# Mutations in an antibody Fv against Phacoides pectinatus hemoglobin-1

Target, hemoglobin-1 from Phacoides pectinatus: MSLSAAQKDNVKSSWAKASAAWGTAGPEFFMALFDAHDDVFAKFSGLFKGAAKGTVKNTPEMAAQAQSFKGLVSNWVDNLDNAGALEGQCKTFAANHKARGISAGQLEAAFKVLAGFMKSYGGDEGAWTAVAGALMGMIRPNM

Starting Fv, with each chain numbered sequentially: VH: EVQLVESGGGLVQPGGSLRLSCAASGFTISDDLMTWVRQAPGKGLEWVSVIDVRGDTYYADSVKGRFTISRHNSKNTLFLQMNSLRAEDTAVYYCARDIWGIRLDVWGQGTTVTVSS VL: DIQMTQSPSSLSASVGDRVTITCRASQSIFSNLNWYQQKPGKAPKLLIFAASILNTGAPSRFSGSGSGTDFTLTISSLQPEDFATYYCQQSLDATRLTFGQGTKLEIK

Structure prediction before any mutation:
């Protein structure tokens, strides 16, 4: 993976905007993901205790998931120049999602939705796609 | 109502074996991560083992190689096979449902294991 | 492993007091921190998850705060049923759970 300085700057600046509004943006991101990928929503059945998709947006479980994801993405963005730290973070991320029965393909789908979602915050879809590719290169061997 | 009930605890000599059971009701045990946590007399909580949604297992270093976590989906029951027991394994053993690896939202009442000569 | 250290190990307080209990992680766990309450002879009970989200059914006098390495559980006005031992637990690593050593809250 090779991200240009301009791509890294765009990812950092767009994430700063989204993370500042993540109390609203986070649940909206997950709803966009679930709407795009029914198979991904199905994997969240345990988290939401079997609740219907239309009822999950304003739940404590959604708030927790959104908050956790904010932490992970912030950490990746803060470490775009530190491949060793990214590898360690990706190993833990992979282990957790593997434990939940989530596939590498489902994670790729989530990153693709994120790349599109970040356009509303000034994100370049190509830059976010490049970050996702780099992260998946470290995630997939540990799935 | 979601409920977990442990059983199989007892008195055993060092080097012996026990099998603990955790019967689940109100949910399907294979849909969640399931964990064992123990508490020695007068001590804090210590994680023992977890089995994930795919059936892969993970162990605390203190029990690795001696304990085996498993589940029987048709019985909706989690198990902990404990071999080569030591005095330091004396504890109340709890099973708990682990929602997505994020939180232990339901706990059983515990079953007591005493290892003494 | 991620070490979780609680402070104090015990304290005495009166009904109506405001009580704070702290938990420190050996590395950043972001907001991946749970609090449990355990009464003598009983199983632990989840109070707070994700550092600050009150579990369904937990009394509103309980609150959690913090991120990174330093976390606080607060009881705004202590009630008789709150005398218990409190444990923090990191939820960053789903495959290797770790708990704080506990804080025993006793009646004064």
């Amino acid at each position: 993976m090779s991200l240009s300085a301009a791509q890294k700057d765009n990812v950092k600046s767009s994430w700063a905007k989204a993370s500042a509004a993540w109390g609203t943006a986070g649940p909206e991101f997950f709803m966009a993901l679930f709407d795009a990928h029914d198979d991904v929503f199905a994997k969240f059945s345990g988290l939401f205790k079997g609740a219907a998709k239309g009822t999950v947006k304003n739940t404590p479980e959604m708030a927790a998931q959104a908050q956790s994801f904010k932490g992970l993405v912030s950490n990746w963005v803060d470490n775009l120049d530190n491949a060793g730290a990214l590898e360690g973070q990706c190993k833990t991320f992979a282990a957790n999602h593997k434990a939940r029965g989530i596939s590498a393909g489902q994670l790729e789908a989530a990153f693709k939705v994120l790349a599109g979602f970040m356009k509303s915050y000034g994100g370049d879809e190509g830059a976010w796609t490049a970050v996702a590719g780099a992260l998946m290169g470290m995630i997939r061997p540990n799935m | 109502e979601v409920q977990l009930v442990e059983s199989g605890g007892g008195l055993v000599q060092p080097g012996g074996s026990l099998r603990l059971s955790c019967a689940a009701s109100g949910f399907t045990i294979s849909d969640d991560l399931m964990t064992w946590v123990r508490q020695a007399p007068g001590k804090g909580l210590e994680w023992v083992s977890v089995i994930d949604v795919r059936g892969d297992t993970y162990y605390a270093d203190s029990v690795k190689g001696r304990f085996t976590i498993s589940r029987h989906n048709s019985k909706n029951t989690l198990f902990l096979q404990m071999n080569s027991l030591r005095a330091e394994d004396t504890a109340v053993y709890y099973c708990a449902r682990d929602i997505w690896g994020i939180r232990l939202d339901v706990w059983g009442q515990g079953t007591t294991v005493t290892v003494s000569s | 492993d991620i070490q979780m250290t609680q402070s104090p190990s015990s304290l005495s307080a009166s009904v109506g007091d405001r009580v704070t209990i702290t938990c420190r992680a050996s590395q950043s766990i972001f907001s991946n921190l749970n609090w449990y309450q355990q009464k003598p002879g009983k199983a632990p009970k989840l109070l707070i998850f994700a550092a600050s989200i009150l579990n369904t059914g937990a009394p509103s006098r309980f609150s959690g705060s913090g991120s990174g390495t330093d976390f606080t559980l607060t009881i705004s006005s202590l009630q008789p049923e709150d005398f218990a031992t409190y444990y923090c637990q990191q939820s960053l690593d789903a495959t290797r759970l770790t708990f704080g050593q506990g804080t025993k809250l006793e009646i004064k």

Every structure and binding outcome here came from prediction, and nothing was measured.

## 1. Light-chain I53Y

Light-chain I53Y, in CDR-L2, greatly increased predicted affinity over the starting design and became the incumbent. Isoleucine had rested against target P60 and A64. Tyrosine kept both contacts, reached A63 and hydrogen-bonded to Q67, suggesting that a broad ring suited the small side chains of this helix. Elsewhere, heavy-chain I102 gained contact with target L47, while heavy-chain W100 lost target Q65 and light-chain F30 lost target G71.

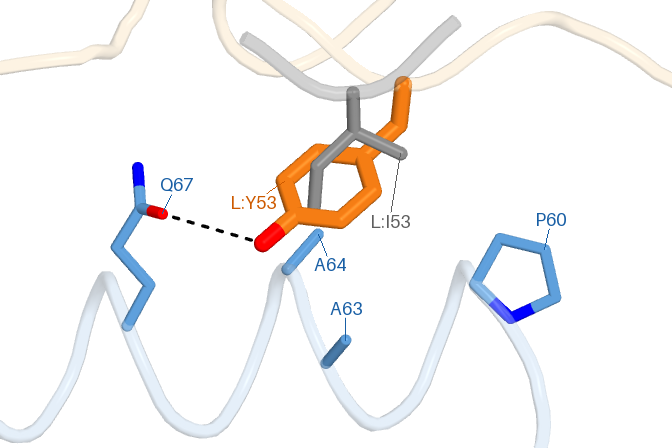
Light-chain I53Y, with the old side chain in gray, the new one in orange and target P60, A63, A64 and Q67 in blue. These views use one predicted model apiece and draw its polar contacts as dashes; a bond that most other predictions lack is treated as absent in the text.

## 2. Heavy-chain I102F

With heavy-chain I102F in CDR-H3, the Fv was far less likely to bind, by the model. Isoleucine had packed against target L47, whereas phenylalanine only grazed L47 and S68. Contacts also disappeared between heavy-chain V53 and target G101, light-chain S31 and target Q67, and light-chain Y53 and target P60. The larger ring may have unsettled the wider interface.

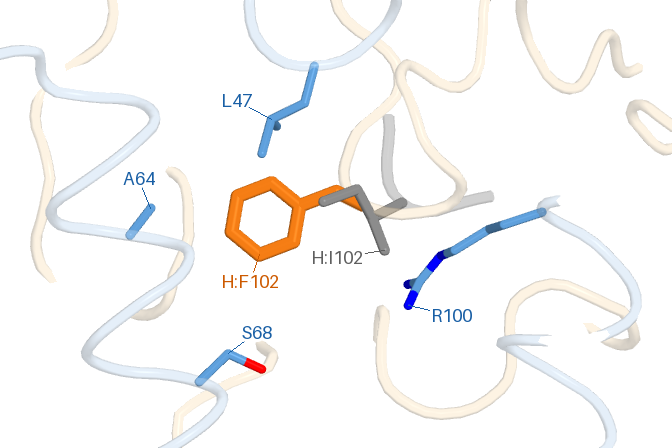
Heavy-chain I102F beside target L47, A64, S68 and R100.

## 3. Heavy-chain V53D and light-chain F30G

Pairing heavy-chain V53D in CDR-H2 with light-chain F30G in CDR-L1 sharply decreased predicted affinity. Valine had made a backbone-to-backbone hydrogen bond with target A99 and lain against R100 and G101, while phenylalanine had touched target N75. The variant could not be placed reliably on the target, so its contacts offered no explanation, and neither mutation could be singled out.

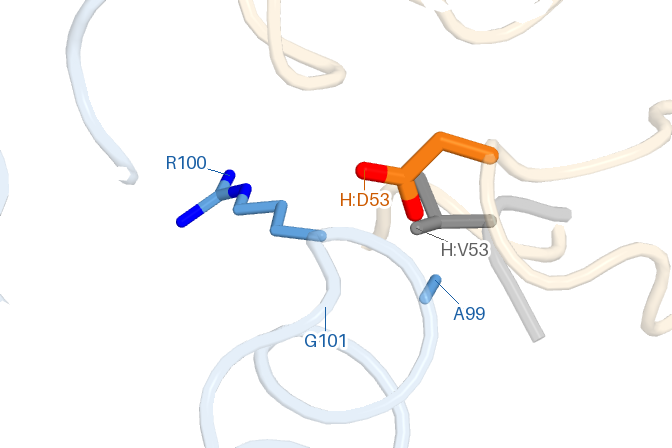
Heavy-chain V53D with target A99, R100 and G101.

## 4. Heavy-chain D52N

Heavy-chain D52N, in CDR-H2, caused a large decrease in predicted affinity. Both aspartate and asparagine sat against target A99, so the contacts did not explain the result. The two are similar in size, and the lost negative charge may have mattered near target K98 and R100, although no salt bridge was seen.

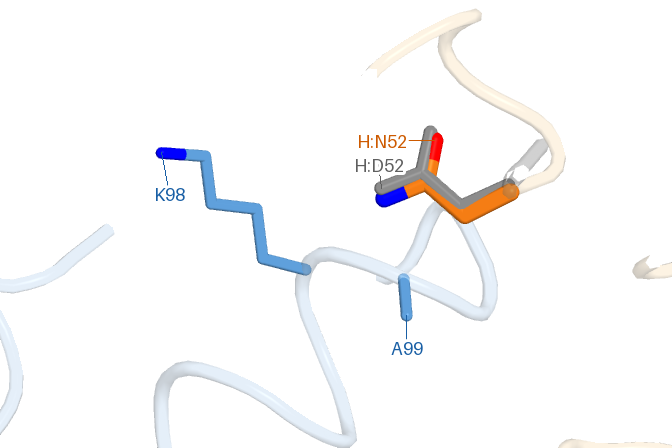
Heavy-chain D52N next to target K98 and A99.

## 5. Light-chain Y53F and L92F

Light-chain Y53F in CDR-L2 and L92F in CDR-L3 together made the Fv more likely to bind, by the model, and both were carried forward. Light-chain F53 stayed on target A63 and A64, lost P60, and packed against Q67 in place of the hydrogen bond. Light-chain F92 kept leucine's backbone hydrogen bond to target N96 and added contact with target T92. The tyrosine hydroxyl thus appeared dispensable, though the gain could not be assigned to either mutation.

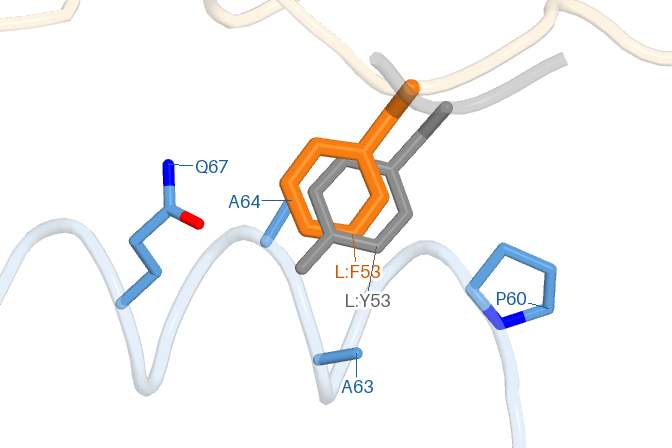
Light-chain Y53F alongside target P60, A63, A64 and Q67.

## 6. Heavy-chain V53G

Heavy-chain V53G decreased predicted affinity steeply relative to the new incumbent. Glycine only brushed target A99, losing valine's backbone hydrogen bond there and its packing against target R100 and G101. The branched side chain probably both supplied contact surface and helped hold CDR-H2 in position.

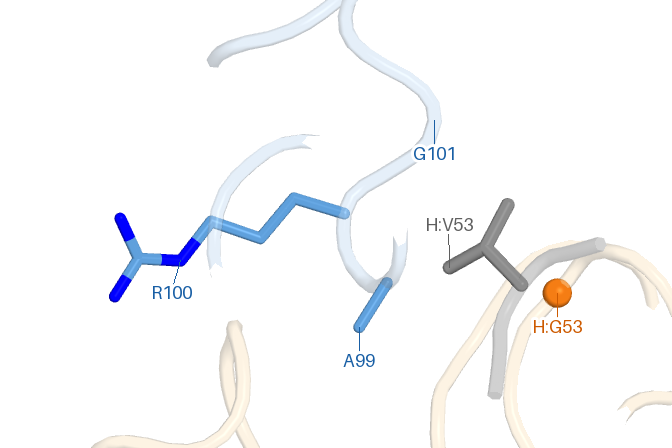
Heavy-chain V53G near target A99, R100 and G101.

## 7. Light-chain F92E

Light-chain F92E left predicted affinity essentially unchanged, and the incumbent stayed. Glutamate gave up the ring's contact with target T92 but preserved the backbone hydrogen bond to N96. The backbone of light-chain A50 also gained a hydrogen bond to target Q67. Tolerance of such different chemistry suggested that the backbone mattered more than the side chain at light-chain position 92.

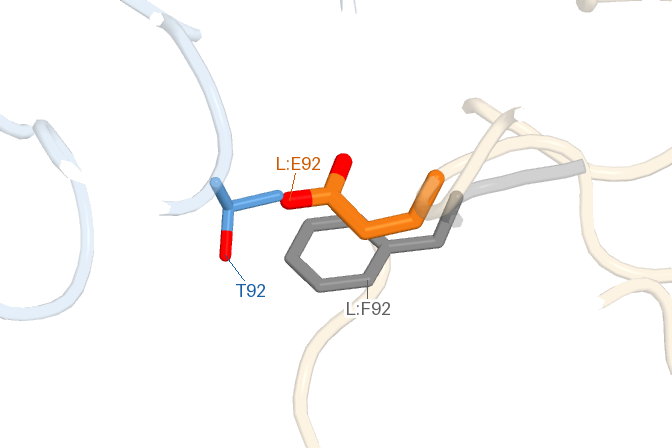
Light-chain F92E beside target T92.

## 8. Heavy-chain W100F and light-chain F30L

Combining heavy-chain W100F in CDR-H3 with light-chain F30L in CDR-L1 increased predicted affinity, and this variant became the incumbent. Lacking tryptophan's ring NH, phenylalanine lost the hydrogen bond to the backbone of target K43. It still nestled among target F44, L47, R100 and I102 and kept its backbone hydrogen bond to R100.

Light-chain F30 had packed against target N75, whereas leucine only skimmed G71, L72 and N75. Light-chain A50 gained a backbone hydrogen bond to target Q67. The smaller CDR-H3 ring seemed sufficient for its largely hydrophobic site, but the contacts did not reveal which mutation helped.

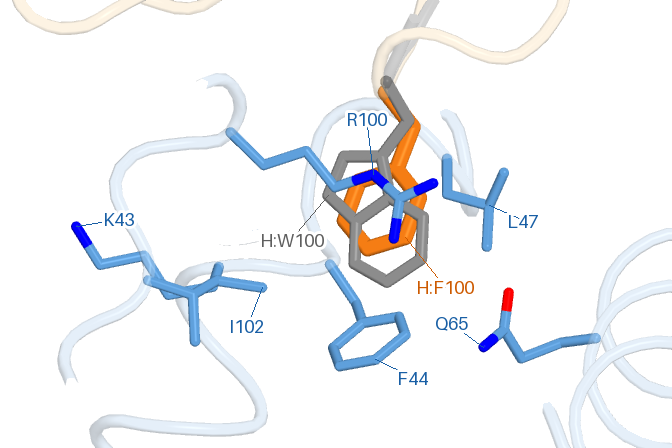
Heavy-chain W100F among target K43, F44, L47, Q65, R100 and I102.

## 9. Heavy-chain I102D

With heavy-chain I102D, the Fv was about as likely to bind as the incumbent, by the model, and the mutation was not kept. Isoleucine by now made only faint contact with target L47 and R100, while aspartate formed a salt bridge with R100. The cost of stripping water from the charged groups may have cancelled the benefit of pairing them.

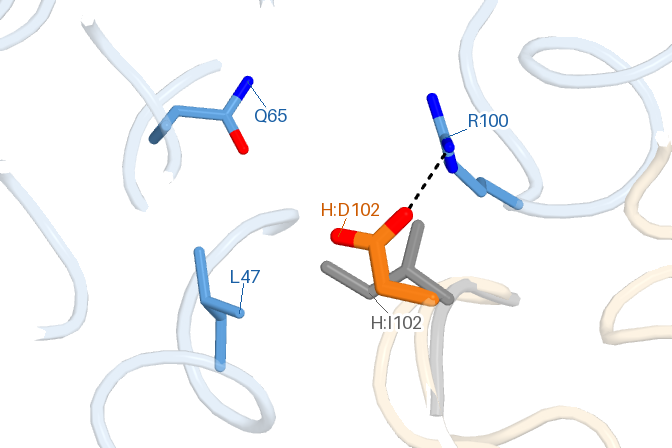
Heavy-chain I102D with target L47, Q65 and R100.

## 10. Heavy-chain V53S

After heavy-chain V53S, predicted affinity decreased greatly. Serine retained the backbone-to-backbone bond with target A99 and replaced valine's packing with hydrogen bonds to the backbone of A99, R100 and G101. Heavy-chain R54 also gained contact with target G101. The added polar bonds apparently could not substitute for valine's nonpolar fit.

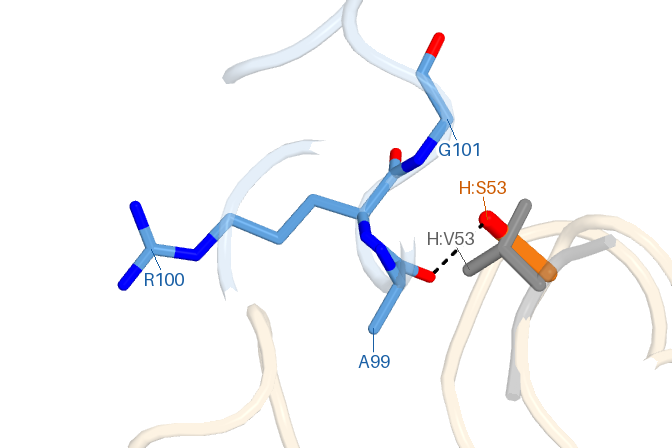
Heavy-chain V53S next to target A99, R100 and G101.

## 11. Heavy-chain V53D and R103K

Heavy-chain V53D in CDR-H2 and R103K in CDR-H3 gave a variant that was much less likely to bind, by the model. Aspartate lost valine's backbone hydrogen bond and kept only marginal contact with target A99, R100 and G101. Lysine formed a salt bridge with target E61, where arginine had merely grazed L47 and E61.

Heavy-chain I102 also gained contact with target L47, light-chain L30 with target L72, and light-chain S31 with target Q67. Given the glycine and serine results, losing valine was the likelier cause of the decline, though this pair did not isolate it.

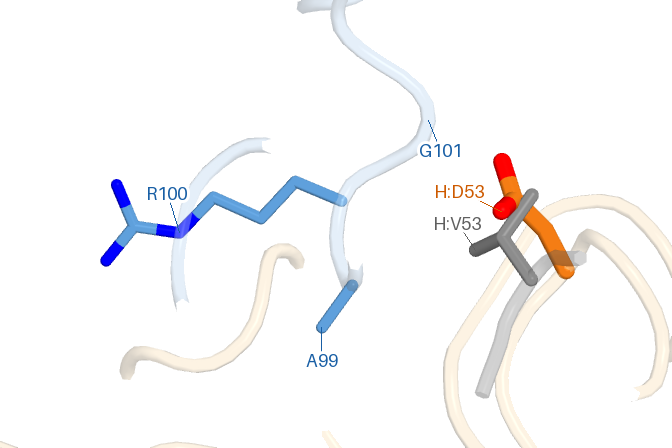
Heavy-chain V53D alongside target A99, R100 and G101.

## 12. Light-chain F53W and T56Y

Light-chain F53W and T56Y, both in CDR-L2, brought a large decrease in predicted affinity. Tryptophan remained on target A63 and A64 but lost phenylalanine's contact with Q67. Threonine had lightly touched target K49, and tyrosine found no lasting partner. Heavy-chain R54 gained contact with target G101, as did light-chain L30 with target L72. Tryptophan may have been too bulky for the helix surface, but either mutation could have been responsible.

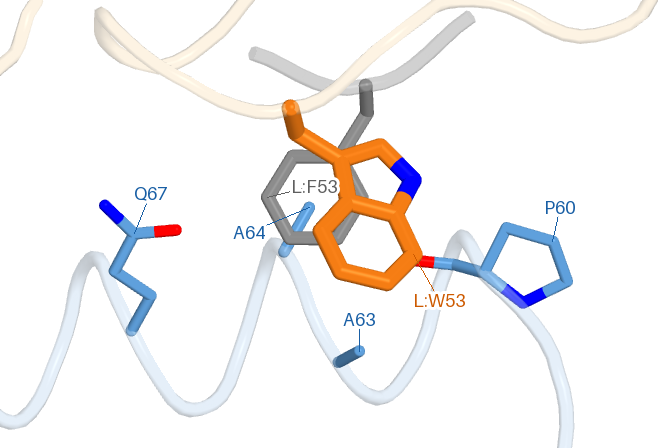
Light-chain F53W near target P60, A63, A64 and Q67.

## 13. Heavy-chain F100R and light-chain F92L

Heavy-chain F100R with light-chain F92L made binding far less likely, by the model. Arginine kept phenylalanine's contacts with target F44, L47 and R100 and bonded to the K43 backbone, but it lost target I102 and put a positive charge near target R100. Light-chain L92 kept the backbone bond to target N96 while losing target T92, and heavy-chain R54 gained target G101. Since losing T92 had been tolerated in variant 7, charge repulsion and poorer packing by arginine seemed the more plausible cause.

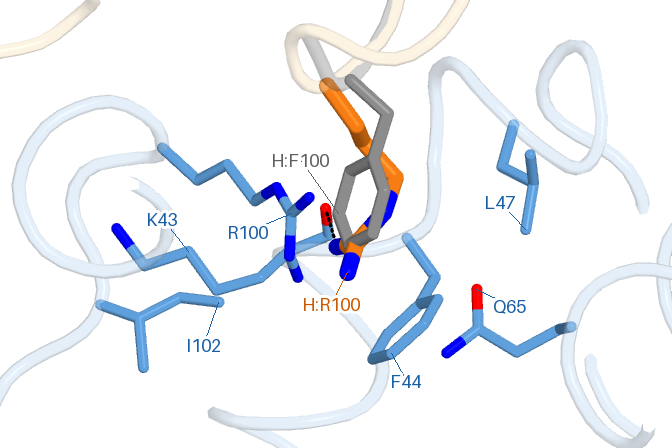
Heavy-chain F100R among target K43, F44, L47, Q65, R100 and I102.

## 14. Heavy-chain R54G and light-chain F53I

When heavy-chain R54G in CDR-H2 accompanied light-chain F53I, predicted affinity decreased sharply. Arginine had lain against target K98 and hydrogen-bonded to its backbone despite their like charges, and glycine made no stable contact. Isoleucine only brushed target P60 and A64, where phenylalanine had covered A63, A64 and Q67.

Heavy-chain D56 gained a salt bridge with target K98, but heavy-chain R103 came near the like-charged target K49, and light-chain A50 lost its bond to target Q67. Both mutations removed packing, so both may have contributed.

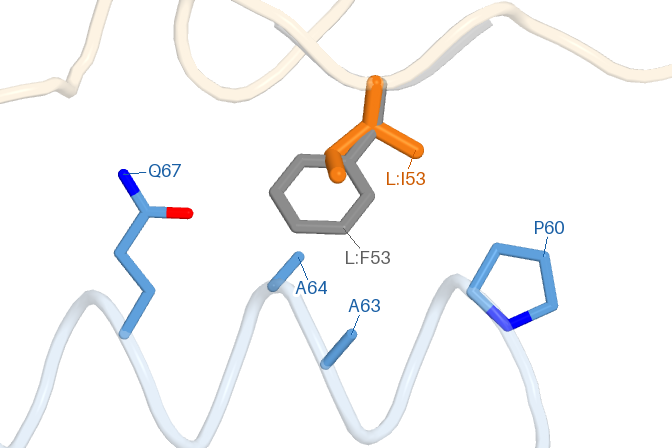
Light-chain F53I beside target P60, A63, A64 and Q67.

## 15. Heavy-chain L33V and R54Q

The variant carrying heavy-chain L33V in CDR-H1 and R54Q in CDR-H2 was much less likely to bind, by the model. The shorter valine scarcely reached target A99, on which leucine had rested. Glutamine still lay against target K98 but lacked arginine's hydrogen bond to its backbone. Removing the like charge and gaining a salt bridge from heavy-chain D56 to K98 apparently did not offset these losses, whose separate effects remained unknown.

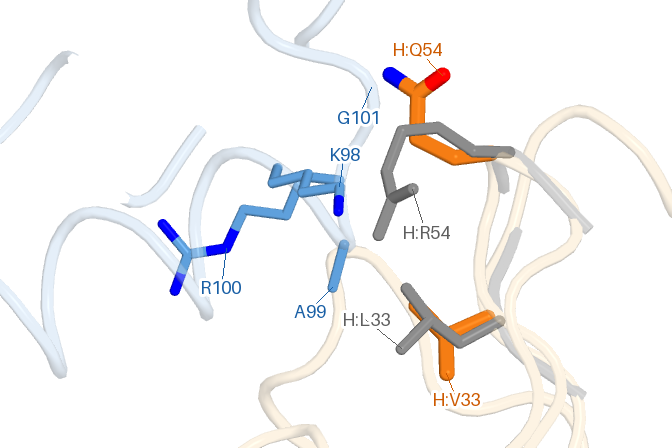
Heavy-chain R54Q and L33V with target K98, A99, R100 and G101.

## 16. Heavy-chain F100R and light-chain A50H

Heavy-chain F100R together with light-chain A50H in CDR-L2 decreased predicted affinity. Arginine again bonded to the backbone of target K43, lost target I102 and brought its charge close to target R100. Histidine replaced alanine's backbone bond to target Q67 with packing against Q67 and S68 and a hydrogen bond to the S68 backbone. The decline was milder than in variant 13, but the differing partner mutations left it unclear whether histidine helped.

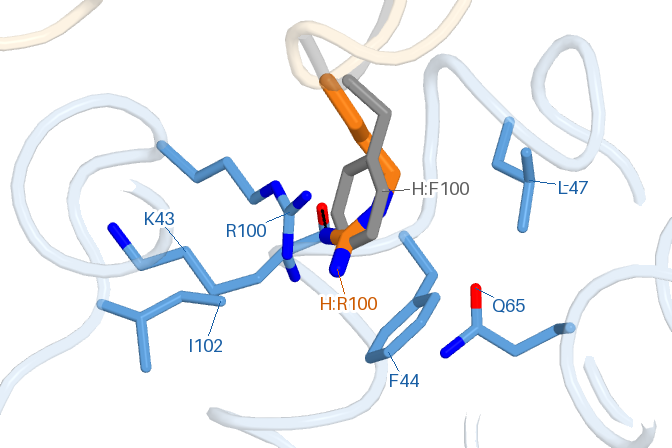
Heavy-chain F100R near target K43, F44, L47, Q65, R100 and I102.

## 17. Light-chain S52N

Light-chain S52N, in CDR-L2, made no appreciable difference to predicted affinity and was not retained. Serine had hardly touched target Q67, while the longer asparagine hydrogen-bonded to it. That bond may simply have replaced comparable ones to water.

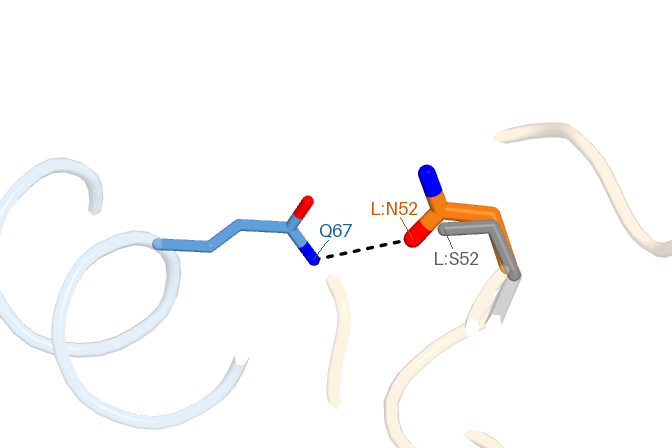
Light-chain S52N next to target Q67.

## The resulting design

Variant 8 was the best overall and was far more likely to bind than the starting Fv, by the model. It differed from the start by heavy-chain W100F and light-chain F30L, I53F and L92F. Its interface was predicted with confidence and also included heavy-chain I99 against target G46 and light-chain framework residue F49 against target A64.

Final sequence: VH: EVQLVESGGGLVQPGGSLRLSCAASGFTISDDLMTWVRQAPGKGLEWVSVIDVRGDTYYADSVKGRFTISRHNSKNTLFLQMNSLRAEDTAVYYCARDIFGIRLDVWGQGTTVTVSS VL: DIQMTQSPSSLSASVGDRVTITCRASQSILSNLNWYQQKPGKAPKLLIFAASFLNTGAPSRFSGSGSGTDFTLTISSLQPEDFATYYCQQSFDATRLTFGQGTKLEIK

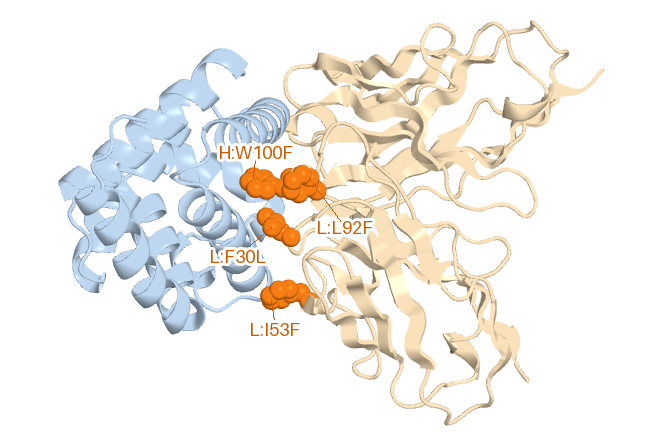
The whole final complex, with the target in pale blue, the Fv in pale orange and side chains that differ from the start as orange spheres.

## What the predictions favored

The predictions favored aromatic rings at two sites. Heavy-chain F100 lay among target F44, L47, R100 and I102, and both variants with arginine there fared worse. At light-chain position 53, tyrosine or phenylalanine suited the target helix at A63, A64 and Q67. Isoleucine did worse there, as did tryptophan in the one pair that included it.

Around target K98 to G101, the predictions favored keeping heavy-chain L33, D52, V53 and R54. Single mutations supported an acidic side chain at position 52 and a branched, nonpolar one at 53. Support for leucine's reach at 33 and arginine's hydrogen bond at 54 came only from paired mutations.

Light-chain positions 92 and 94 held target N96 through their backbones, and position 92 accepted phenylalanine or glutamate. Heavy-chain position 102 accepted isoleucine or aspartate. The main things to avoid were phenylalanine at heavy-chain 102, positive charge at heavy-chain 100, and glycine or small polar residues at heavy-chain 53. An added hydrogen bond or salt bridge did not by itself raise predicted affinity, and none made up for lost packing at target A99 to G101.